Editing an antibody against a DUF3969 family protein

The target is a DUF3969 family protein from Bacilli: MNNKQSLEKIILIKILGIVNALEENLITIEEAEKILFSPYTIELLKTKKVSNEVLDILILGTELEDVLSLIPDKLNDSLSEIKQLSFQLLKQKNKYEIDDKVLR

The starting antibody Fv, numbered sequentially along each chain: VH: EVKLQESGPSLVKPSQTLSLTCSVTGDFLYFHVRSWIRQFPGNRLEYMGFVLDSGHPNYNPSLKSRISITRDTSKNQYYLDLNSVTTEDTAVYYCANIKSPYWGQGTTVTVSS VL: DIELTQSPATLSVTPGNSVSISCRASQSLEDDDDENGLFWYQQKSHESPRLLIKYASTLLSGIPSRFSGSGSGTDFTLSINSVETEDLAVYFCQQRYQAHLTFGGGTKLEIK

This is the structural model for those sequences.
């Protein structure tokens, strides 16, 4: 089992759940920070060698408070971007069966 | 900890584009609001704008027709482009983060023929 | 645009005396949580500005306790009790109430 690929898939699913809950006003940005969108989470995942593409999405998540406080009319655009990037990365993993000639 | 360093030309001709780079080293996670501030002769400070990691910018309205602030997160750099400069754009240019106490050392740019 | 008017433009003081610098905003800087988006900077010659006080009255860690800030709404004051020679600088207020950040014109503190 590739722990890195499995971890990244789990993170992307969590990101999509959090963004969906934020869009529906079911959780706050503060709650999202406690769950996943924090500097602590990003530093932890760096030590686990999570890809830069996933880390970049998490960084966008940690900026949501700045978007709300400084340019609030862009908040929905930021949430949509996080969602679309997460979809793109998940699609790459969903096309991946564990086969010997594609995996390393 | 966090260090910001401006780089670019010190002399730019009128009507050209002023292009500067801010290089960030240290704790990347504390630097979401990537801003530029300039200081004119006589000490007046002017906030020029910022860009977020998402690429969303916010510009000083007096500059918004001429300014572009962009970033390259893979290089830990962000950039200022100011079009159609005049001698009134002569200033010390700082990169800074409005959410933290960190400012660069500043780079002097003179606009002159 | 929120204009910030500082006074005086220049201030001369003998070391050991106290001074006050005024910053007046063209509109209230107080948000819905009674927090004031007013910040104070010190800039010594040939240096970049240094943040002293955030949110009108909160002194940053490492800043000497002789510096203090007060005020709310449109009227704010930076106070320096028992000025020292190292306090020679230009002092700026800054508002962060709106995303279009603006600065005061500066107050030059001179030592007699």
């Amino acid at each position: 089992m590739n722990n890195k690929q499995s971890l990244e898939k789990i993170i992307l699913i969590k990101i999509l759940g959090i963004v969906n809950a934020l869009e529906e006003n079911l959780i706050t940005i503060e709650e999202a920070e406690k769950i996943l969108f924090s500097p602590y989470t990003i530093e932890l995942l760096k030590t686990k060698k999570v890809s830069n593409e996933v880390l970049d999405i998490l960084i966008l998540g940690t900026e949501l408070e700045d978007v709300l406080s400084l340019i609030p009319d862009k908040l929905n655009d930021s949430l949509s971007e996080i969602k679309q990037l997460s979809f793109q990365l998940l699609k790459q993993k969903n096309k991946y069966e564990i086969d010997d000639k594609v995996l390393r | 900890e966090v260090k910001l360093q401006e780089s670019g030309p010190s002399l730019v001709k009128p009507s050209q584009t002023l292009s500067l780079t801010c290089s960030v080293t240290g704790d990347f996670l504390y630097f979401h609001v990537r801003s530029w501030i300039r200081q004119f002769p006589g000490n007046r400070l002017e906030y020029m704008g910022f860009v977020l990691d998402s690429g969303h910018p916010n510009y000083n309205p007096s500059l918004k027709s001429r300014i572009s602030i962009t970033r390259d997160t893979s290089k830990n750099q962000y950039y200022l482009d100011l079009n159609s400069v005049t001698t009134e754009d002569t200033a010390v240019y700082y990169c800074a983060n409005i959410k933290s106490p960190y400012w660069g050392q500043g780079t002097t740019v003179t606009v002159s023929s | 645009d929120i204009e910030l008017t500082q006074s005086p433009a220049t201030l001369s003081v003998t070391p050991g005396n106290s001074v006050s610098i005024s910053c007046r905003a063209s509109q209230s800087l107080e948000d819905d949580d009674d927090e004031n988006g007013l910040f104070w900077y010190q800039q010594k010659s040939h240096e970049s500005p240094r943040l002293l006080i955030k949110y009108a009255s909160t002194l940053l860690s490492g800043i000497p306790s002789r510096f203090s800030g007060s005020g709310s709404g449109t009227d704010f004051t930076l106070s320096i009790n028992s000025v020292e020679t190292e306090d020679l600088a230009v002092y700026f207020c800054q508002q962060r109430y709106q995303a279009h950040l603006t600065f005061g014109g500066g107050t030059k503190l001179e030592i007699k």

Every structure and binding outcome here comes from prediction, and none has been measured.

What does heavy-chain Leu29→Thr/His32→Asn do to the starting design? Leu29 rests against target Ile42, while His32 touches and hydrogen-bonds to target Thr62.

Prediction: The mutant is expected to be a weaker binder. It cannot be placed reliably on the target. The smaller side chains may fall short of their partners, but the two effects cannot be separated.

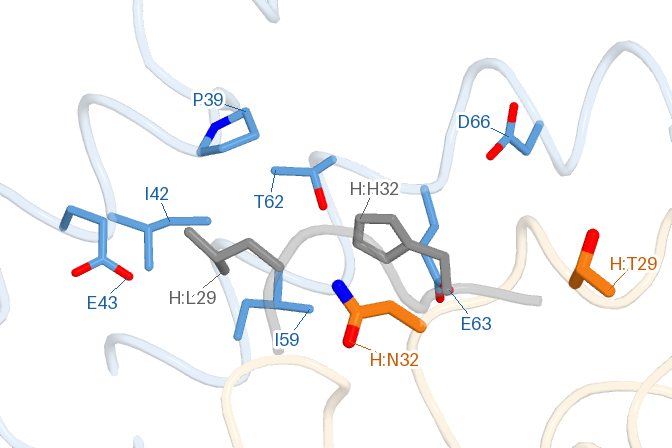
Heavy-chain Leu29→Thr/His32→Asn near target Ile42 and Thr62, with old side chains gray, new ones orange and target residues blue. Only one of the repeated predictions is pictured each time, with dashes for its possible hydrogen bonds; the description keeps to bonds found in a majority of the models.

How does heavy-chain Ile98→Phe fare, where the isoleucine just grazes target Leu70?

Prediction: A weaker binder is expected. Its position on the target is uncertain, so crowding by the larger ring is only a guess.

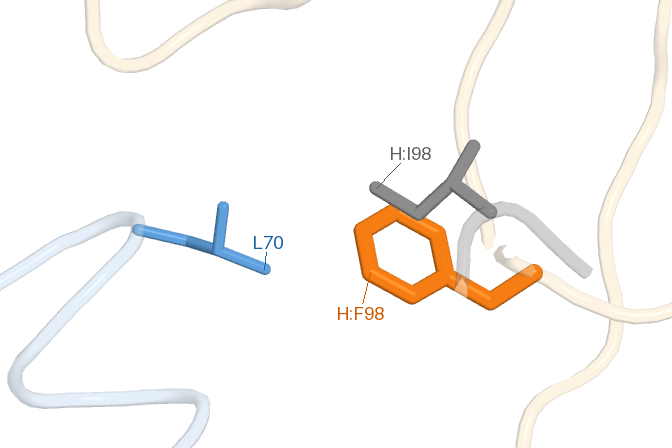
Heavy-chain Ile98→Phe, laid onto the earlier pose beside target Leu70.

Heavy-chain His56 lies against target Lys74 and hydrogen-bonds to Ser78. What follows from His56→Glu?

Prediction: This mutant is expected to bind more weakly, and no dependable pose emerges. The new negative charge may be repelled by nearby target Asp77 and Glu81.

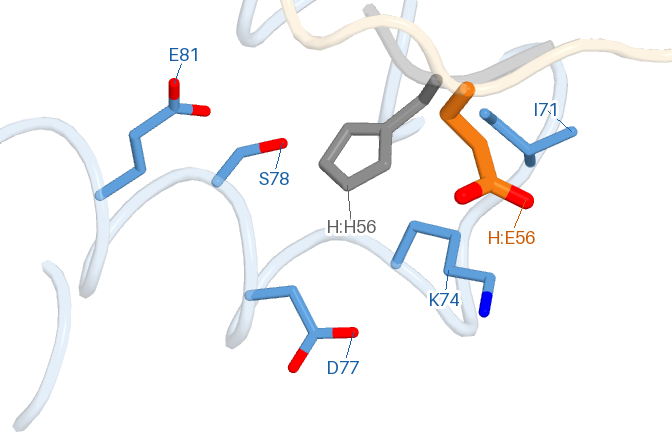
Heavy-chain His56→Glu near target Lys74, Asp77, Ser78 and Glu81.

What about heavy-chain Leu52→Ser, at a leucine nestled against target Glu63, Val67 and Ile71?

Prediction: A far weaker binder is expected, with no trustworthy placement. Serine is probably too small and polar to cover this largely hydrophobic patch.

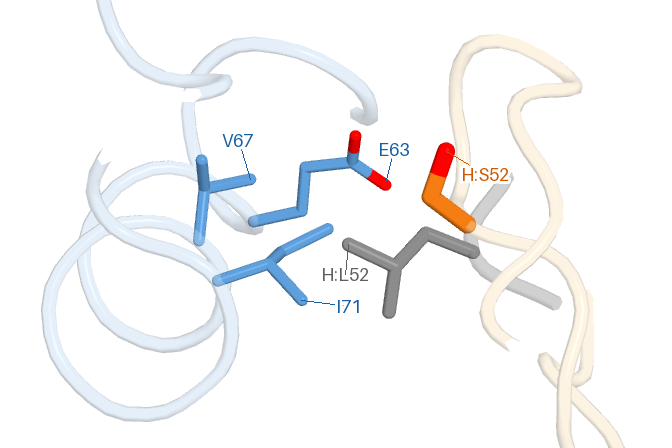
Heavy-chain Leu52→Ser, laid onto the earlier pose by target Glu63, Val67 and Ile71.

Light-chain Gln98 makes no consistent contact with the target. What does Gln98→Lys do?

Prediction: The mutant is expected to be a stronger binder and becomes the running best. Lysine finds no regular partner either, so contacts do not explain the gain. Longer-range attraction to the acidic site is one possibility.

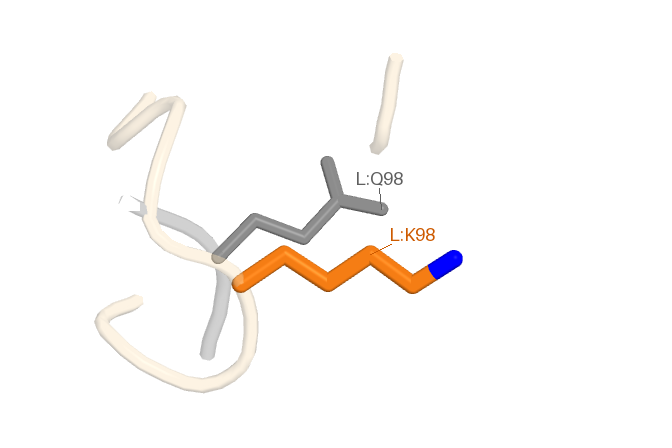
Light-chain Gln98→Lys, with no target residue close enough to draw.

What happens with heavy-chain Phe28→Asn/Phe50→Val? Phe28 has no lasting target contact at this stage, while Phe50 covers target Leu70 and Ile71.

Prediction: The pair is expected to give a weaker binder than the running best. Asn28 stays unengaged, and Val50 reaches only Ile71. Heavy-chain Ile98 also leaves target Leu70. Poorer coverage of that leucine may outweigh new contacts elsewhere, including a hydrogen bond from heavy-chain Asn58 to its backbone, though neither edit is tested alone.

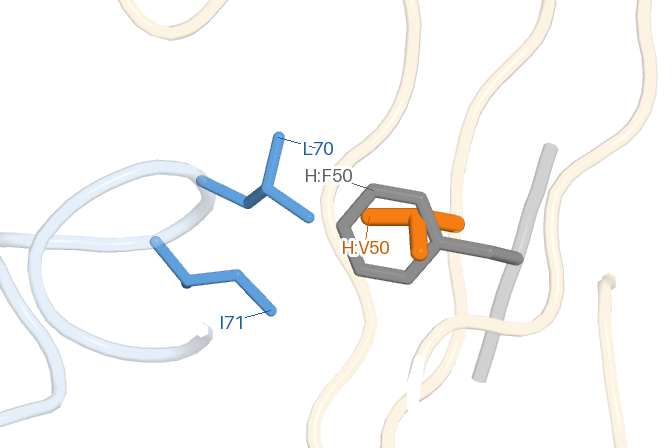
Heavy-chain Phe50→Val beside target Leu70 and Ile71.

Heavy-chain Asp53 makes a backbone hydrogen bond to target Glu63, with their negative charges close together. How does Asp53→Tyr fare?

Prediction: A stronger binder is expected, and the edit is carried forward. Tyr53 keeps the backbone bond, leans on target Ile59 and hydrogen-bonds to Asp56. These contacts and relief from repulsion probably outweigh what heavy-chain His32 loses at target Thr62 and Glu63, and heavy-chain Val33 at Asp66.

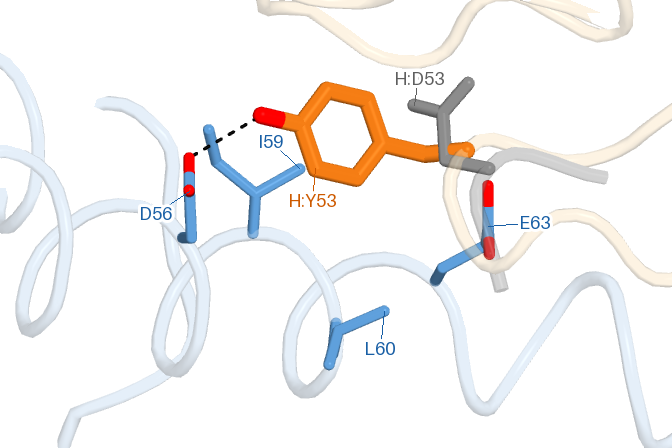
Heavy-chain Asp53→Tyr among target Asp56, Ile59, Leu60 and Glu63.

What comes of light-chain Ala99→Glu, where alanine only brushes target Leu70?

Prediction: The mutant is expected to be a comparable binder and is not kept. Glutamate is just as peripheral, which may explain the tolerance. Heavy-chain His32 regains its contacts with target Thr62 and Glu63 without evident benefit.

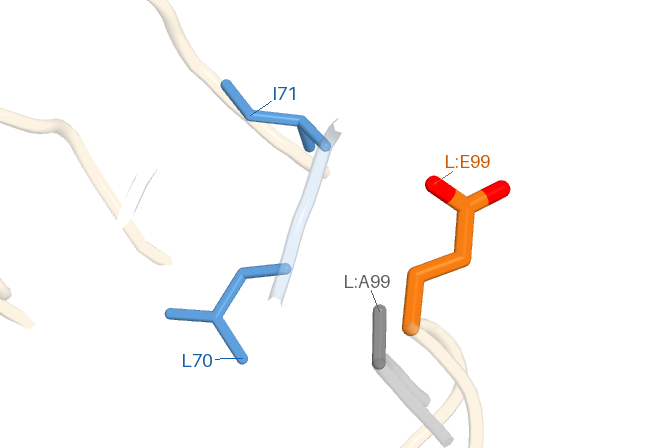
Light-chain Ala99→Glu near target Leu70 and Ile71.

Heavy-chain Val33 sits against target Leu70. What is the effect of Val33→Pro?

Prediction: Proline is expected to make a weaker binder. It touches both Asp66 and Leu70 on the target, but heavy-chain Leu52 loses target Val67. Its constrained backbone may disturb how the neighboring loops fit.

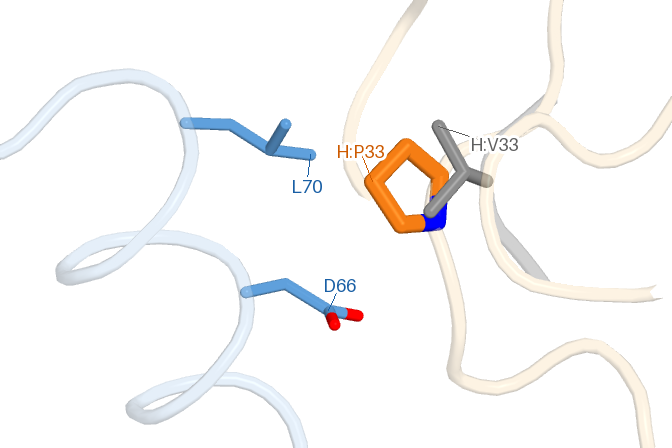
Heavy-chain Val33→Pro beside target Asp66 and Leu70.

What does heavy-chain Tyr53→Arg do? The tyrosine touches target Ile59 and hydrogen-bonds to Asp56, alongside its backbone bond to Glu63.

Prediction: The expected result is a weaker binder. Arginine still meets Ile59, but both hydrogen bonds disappear and the antibody shifts, rearranging other contacts. Even among acidic neighbors, tyrosine's fit seems to matter more than a positive charge.

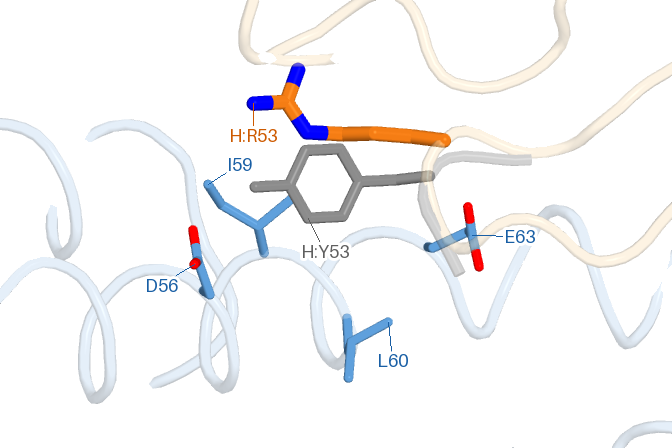
Heavy-chain Tyr53→Arg among target Asp56, Ile59, Leu60 and Glu63.

How does heavy-chain His56→Lys/light-chain Tyr97→Leu fare? In the running best, His56 rests on target Ile71, and Tyr97 has no persistent target contact.

Prediction: This mutant is expected to be a stronger binder, and both edits join the running best. Lys56 lies along target Ile71, Lys74 and Ser78, hydrogen-bonds to Ser78 and forms a salt bridge with Glu81. Leu97 remains unengaged. The salt bridge is a plausible contributor, consistent with the earlier setback from glutamate here, but neither edit is isolated.

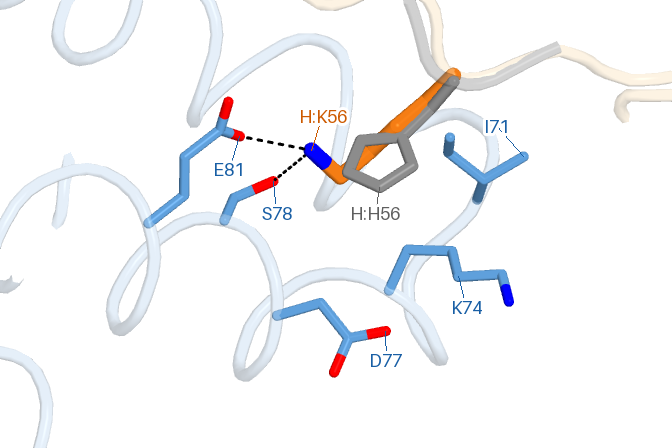
Heavy-chain His56→Lys near target Ile71, Lys74, Ser78 and Glu81.

Heavy-chain Phe50 now presses on target Leu70. What happens with Phe50→Met?

Prediction: An about equally strong binder is expected, so phenylalanine stays. Methionine keeps the Leu70 contact, and heavy-chain Leu52 adds one with target Asp66. A sizable hydrophobic side chain apparently serves here without a ring.

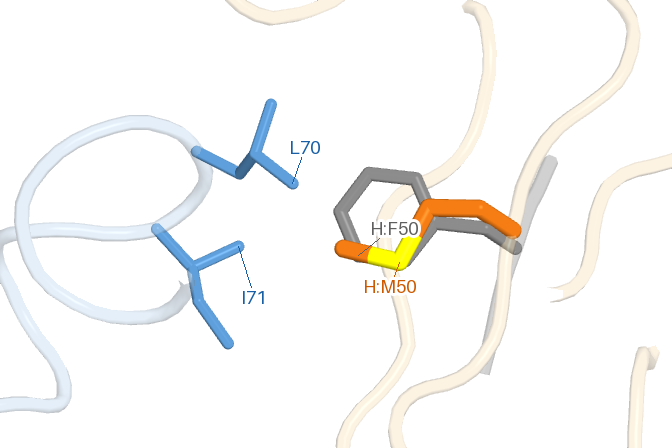
Heavy-chain Phe50→Met beside target Leu70 and Ile71.

What about heavy-chain Leu52→Phe/Ile98→Ala? Leu52 touches target Glu63 and Ile71, while Ile98 currently has no stable target contact.

Prediction: The mutant is expected to be a weaker binder. Phe52 spreads across target Glu63, Asp66, Val67 and Ile71, and Ala98 meets Leu70. However, heavy-chain Tyr30 loses target Ile42 and Ile59, and heavy-chain Tyr53 loses its bond to Asp56. Either edit might be gaining local contact at the expense of the wider fit.

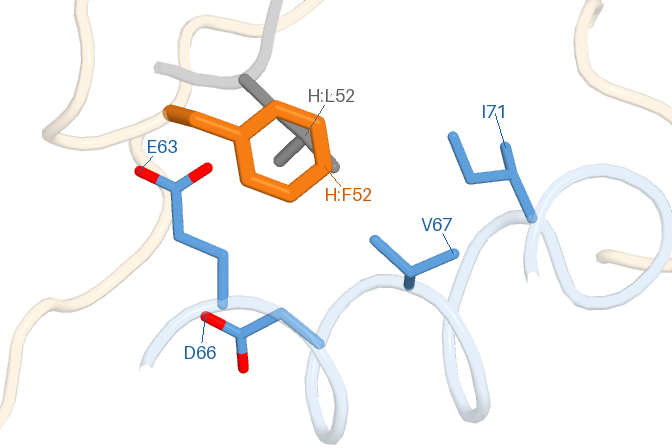
Heavy-chain Leu52→Phe among target Glu63, Asp66, Val67 and Ile71.

What follows from heavy-chain Leu52→Ile/Lys99→Ala? Leu52 lies on target Glu63 and Ile71, while Lys99 forms salt bridges with target Glu65 and Asp66 and touches Leu70.

Prediction: A much weaker binder is expected. Ile52 retains only Glu63, Ala99 has no regular partner, and heavy-chain Asp27 ends up near the similarly charged target Glu43. Losing the salt bridges is probably costly, although the altered shape at position 52 may share the blame.

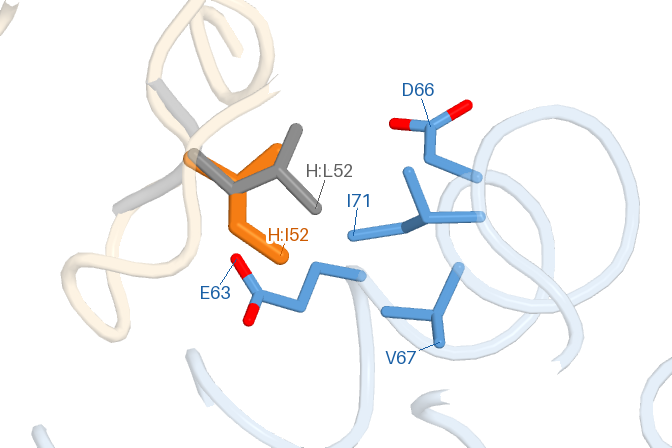
Heavy-chain Leu52→Ile among target Glu63, Asp66, Val67 and Ile71.

How does heavy-chain Phe50→Tyr fare, adding a hydroxyl to the ring that rests on target Leu70?

Prediction: This is expected to be a far weaker binder. Tyr50 keeps the contact and adds a hydrogen bond to the Leu70 backbone, so the contacts do not explain the drop. Burying the hydroxyl may cost more than the bond returns.

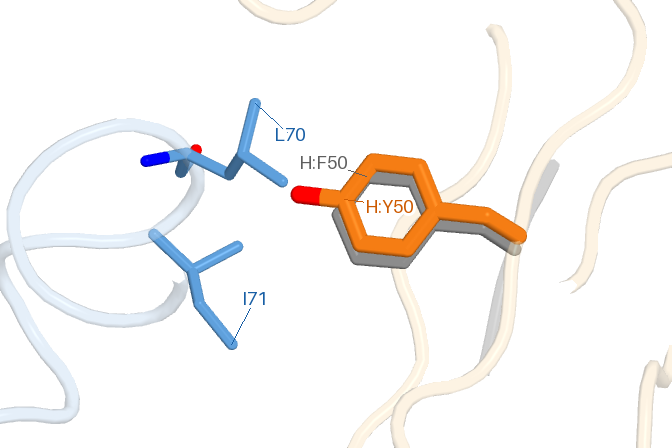
Heavy-chain Phe50→Tyr beside target Leu70 and Ile71.

Heavy-chain Tyr30 lies against target Ile42 and Ile59 and hydrogen-bonds to Glu43. What does Tyr30→Phe do?

Prediction: A similar binder is expected, and the running best stands. Phe30 moves to target Pro39, which heavy-chain Phe31 leaves, while heavy-chain Leu29 picks up target Glu43. The loop seems able to trade one set of contacts for another.

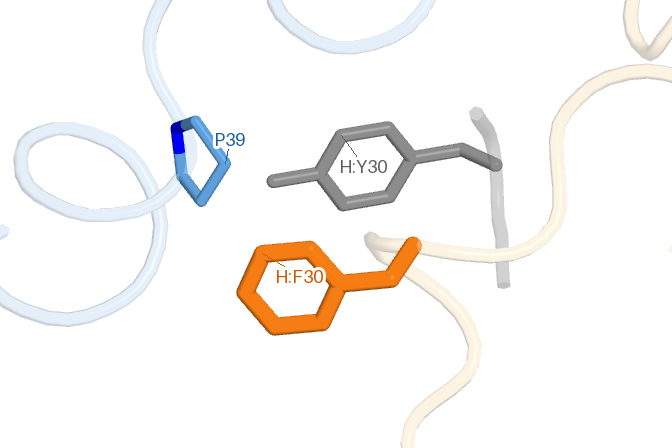
Heavy-chain Tyr30→Phe near target Pro39, with the old binder laid onto the new pose.

The overall best carries heavy-chain Asp53→Tyr/His56→Lys and light-chain Tyr97→Leu/Gln98→Lys, and is expected to be a far stronger binder than the start.

Its sequence: VH: EVKLQESGPSLVKPSQTLSLTCSVTGDFLYFHVRSWIRQFPGNRLEYMGFVLYSGKPNYNPSLKSRISITRDTSKNQYYLDLNSVTTEDTAVYYCANIKSPYWGQGTTVTVSS VL: DIELTQSPATLSVTPGNSVSISCRASQSLEDDDDENGLFWYQQKSHESPRLLIKYASTLLSGIPSRFSGSGSGTDFTLSINSVETEDLAVYFCQQRLKAHLTFGGGTKLEIK

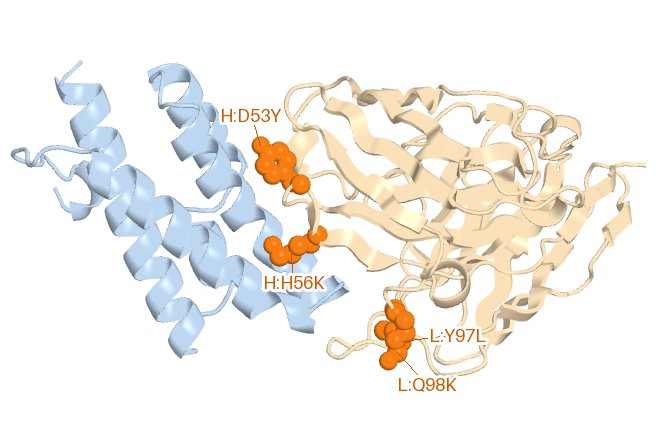
The final complex, with the target pale blue, the binder pale orange and side chains that differ from the start as orange spheres.

The predictions favor a heavy chain that covers the hydrophobic residues on the target's helices and pairs with the surrounding acids. Heavy-chain Val33, Phe50 and Leu52 cover target Leu70 and Ile71. Position 50 suits phenylalanine or methionine, and no mutant replacing Leu52 matches it. Heavy-chain Phe28, Tyr30 and Phe31 cover the region around target Pro39 and Ile42, where the Tyr30 hydroxyl appears dispensable.

For polar contacts, the favored heavy chain has Tyr53 reaching target Asp56, Ser54 bonding to Glu63, Lys56 facing Glu81, and Lys99 bridging Glu65 and Asp66, though the evidence for both lysines comes from paired edits. Lysine is also favored at light-chain position 98, without a steady contact. In the heavy chain, the predictions argue against acids at 53 and 56, arginine at 53, proline at 33, tyrosine at 50, serine at 52 and phenylalanine at 98.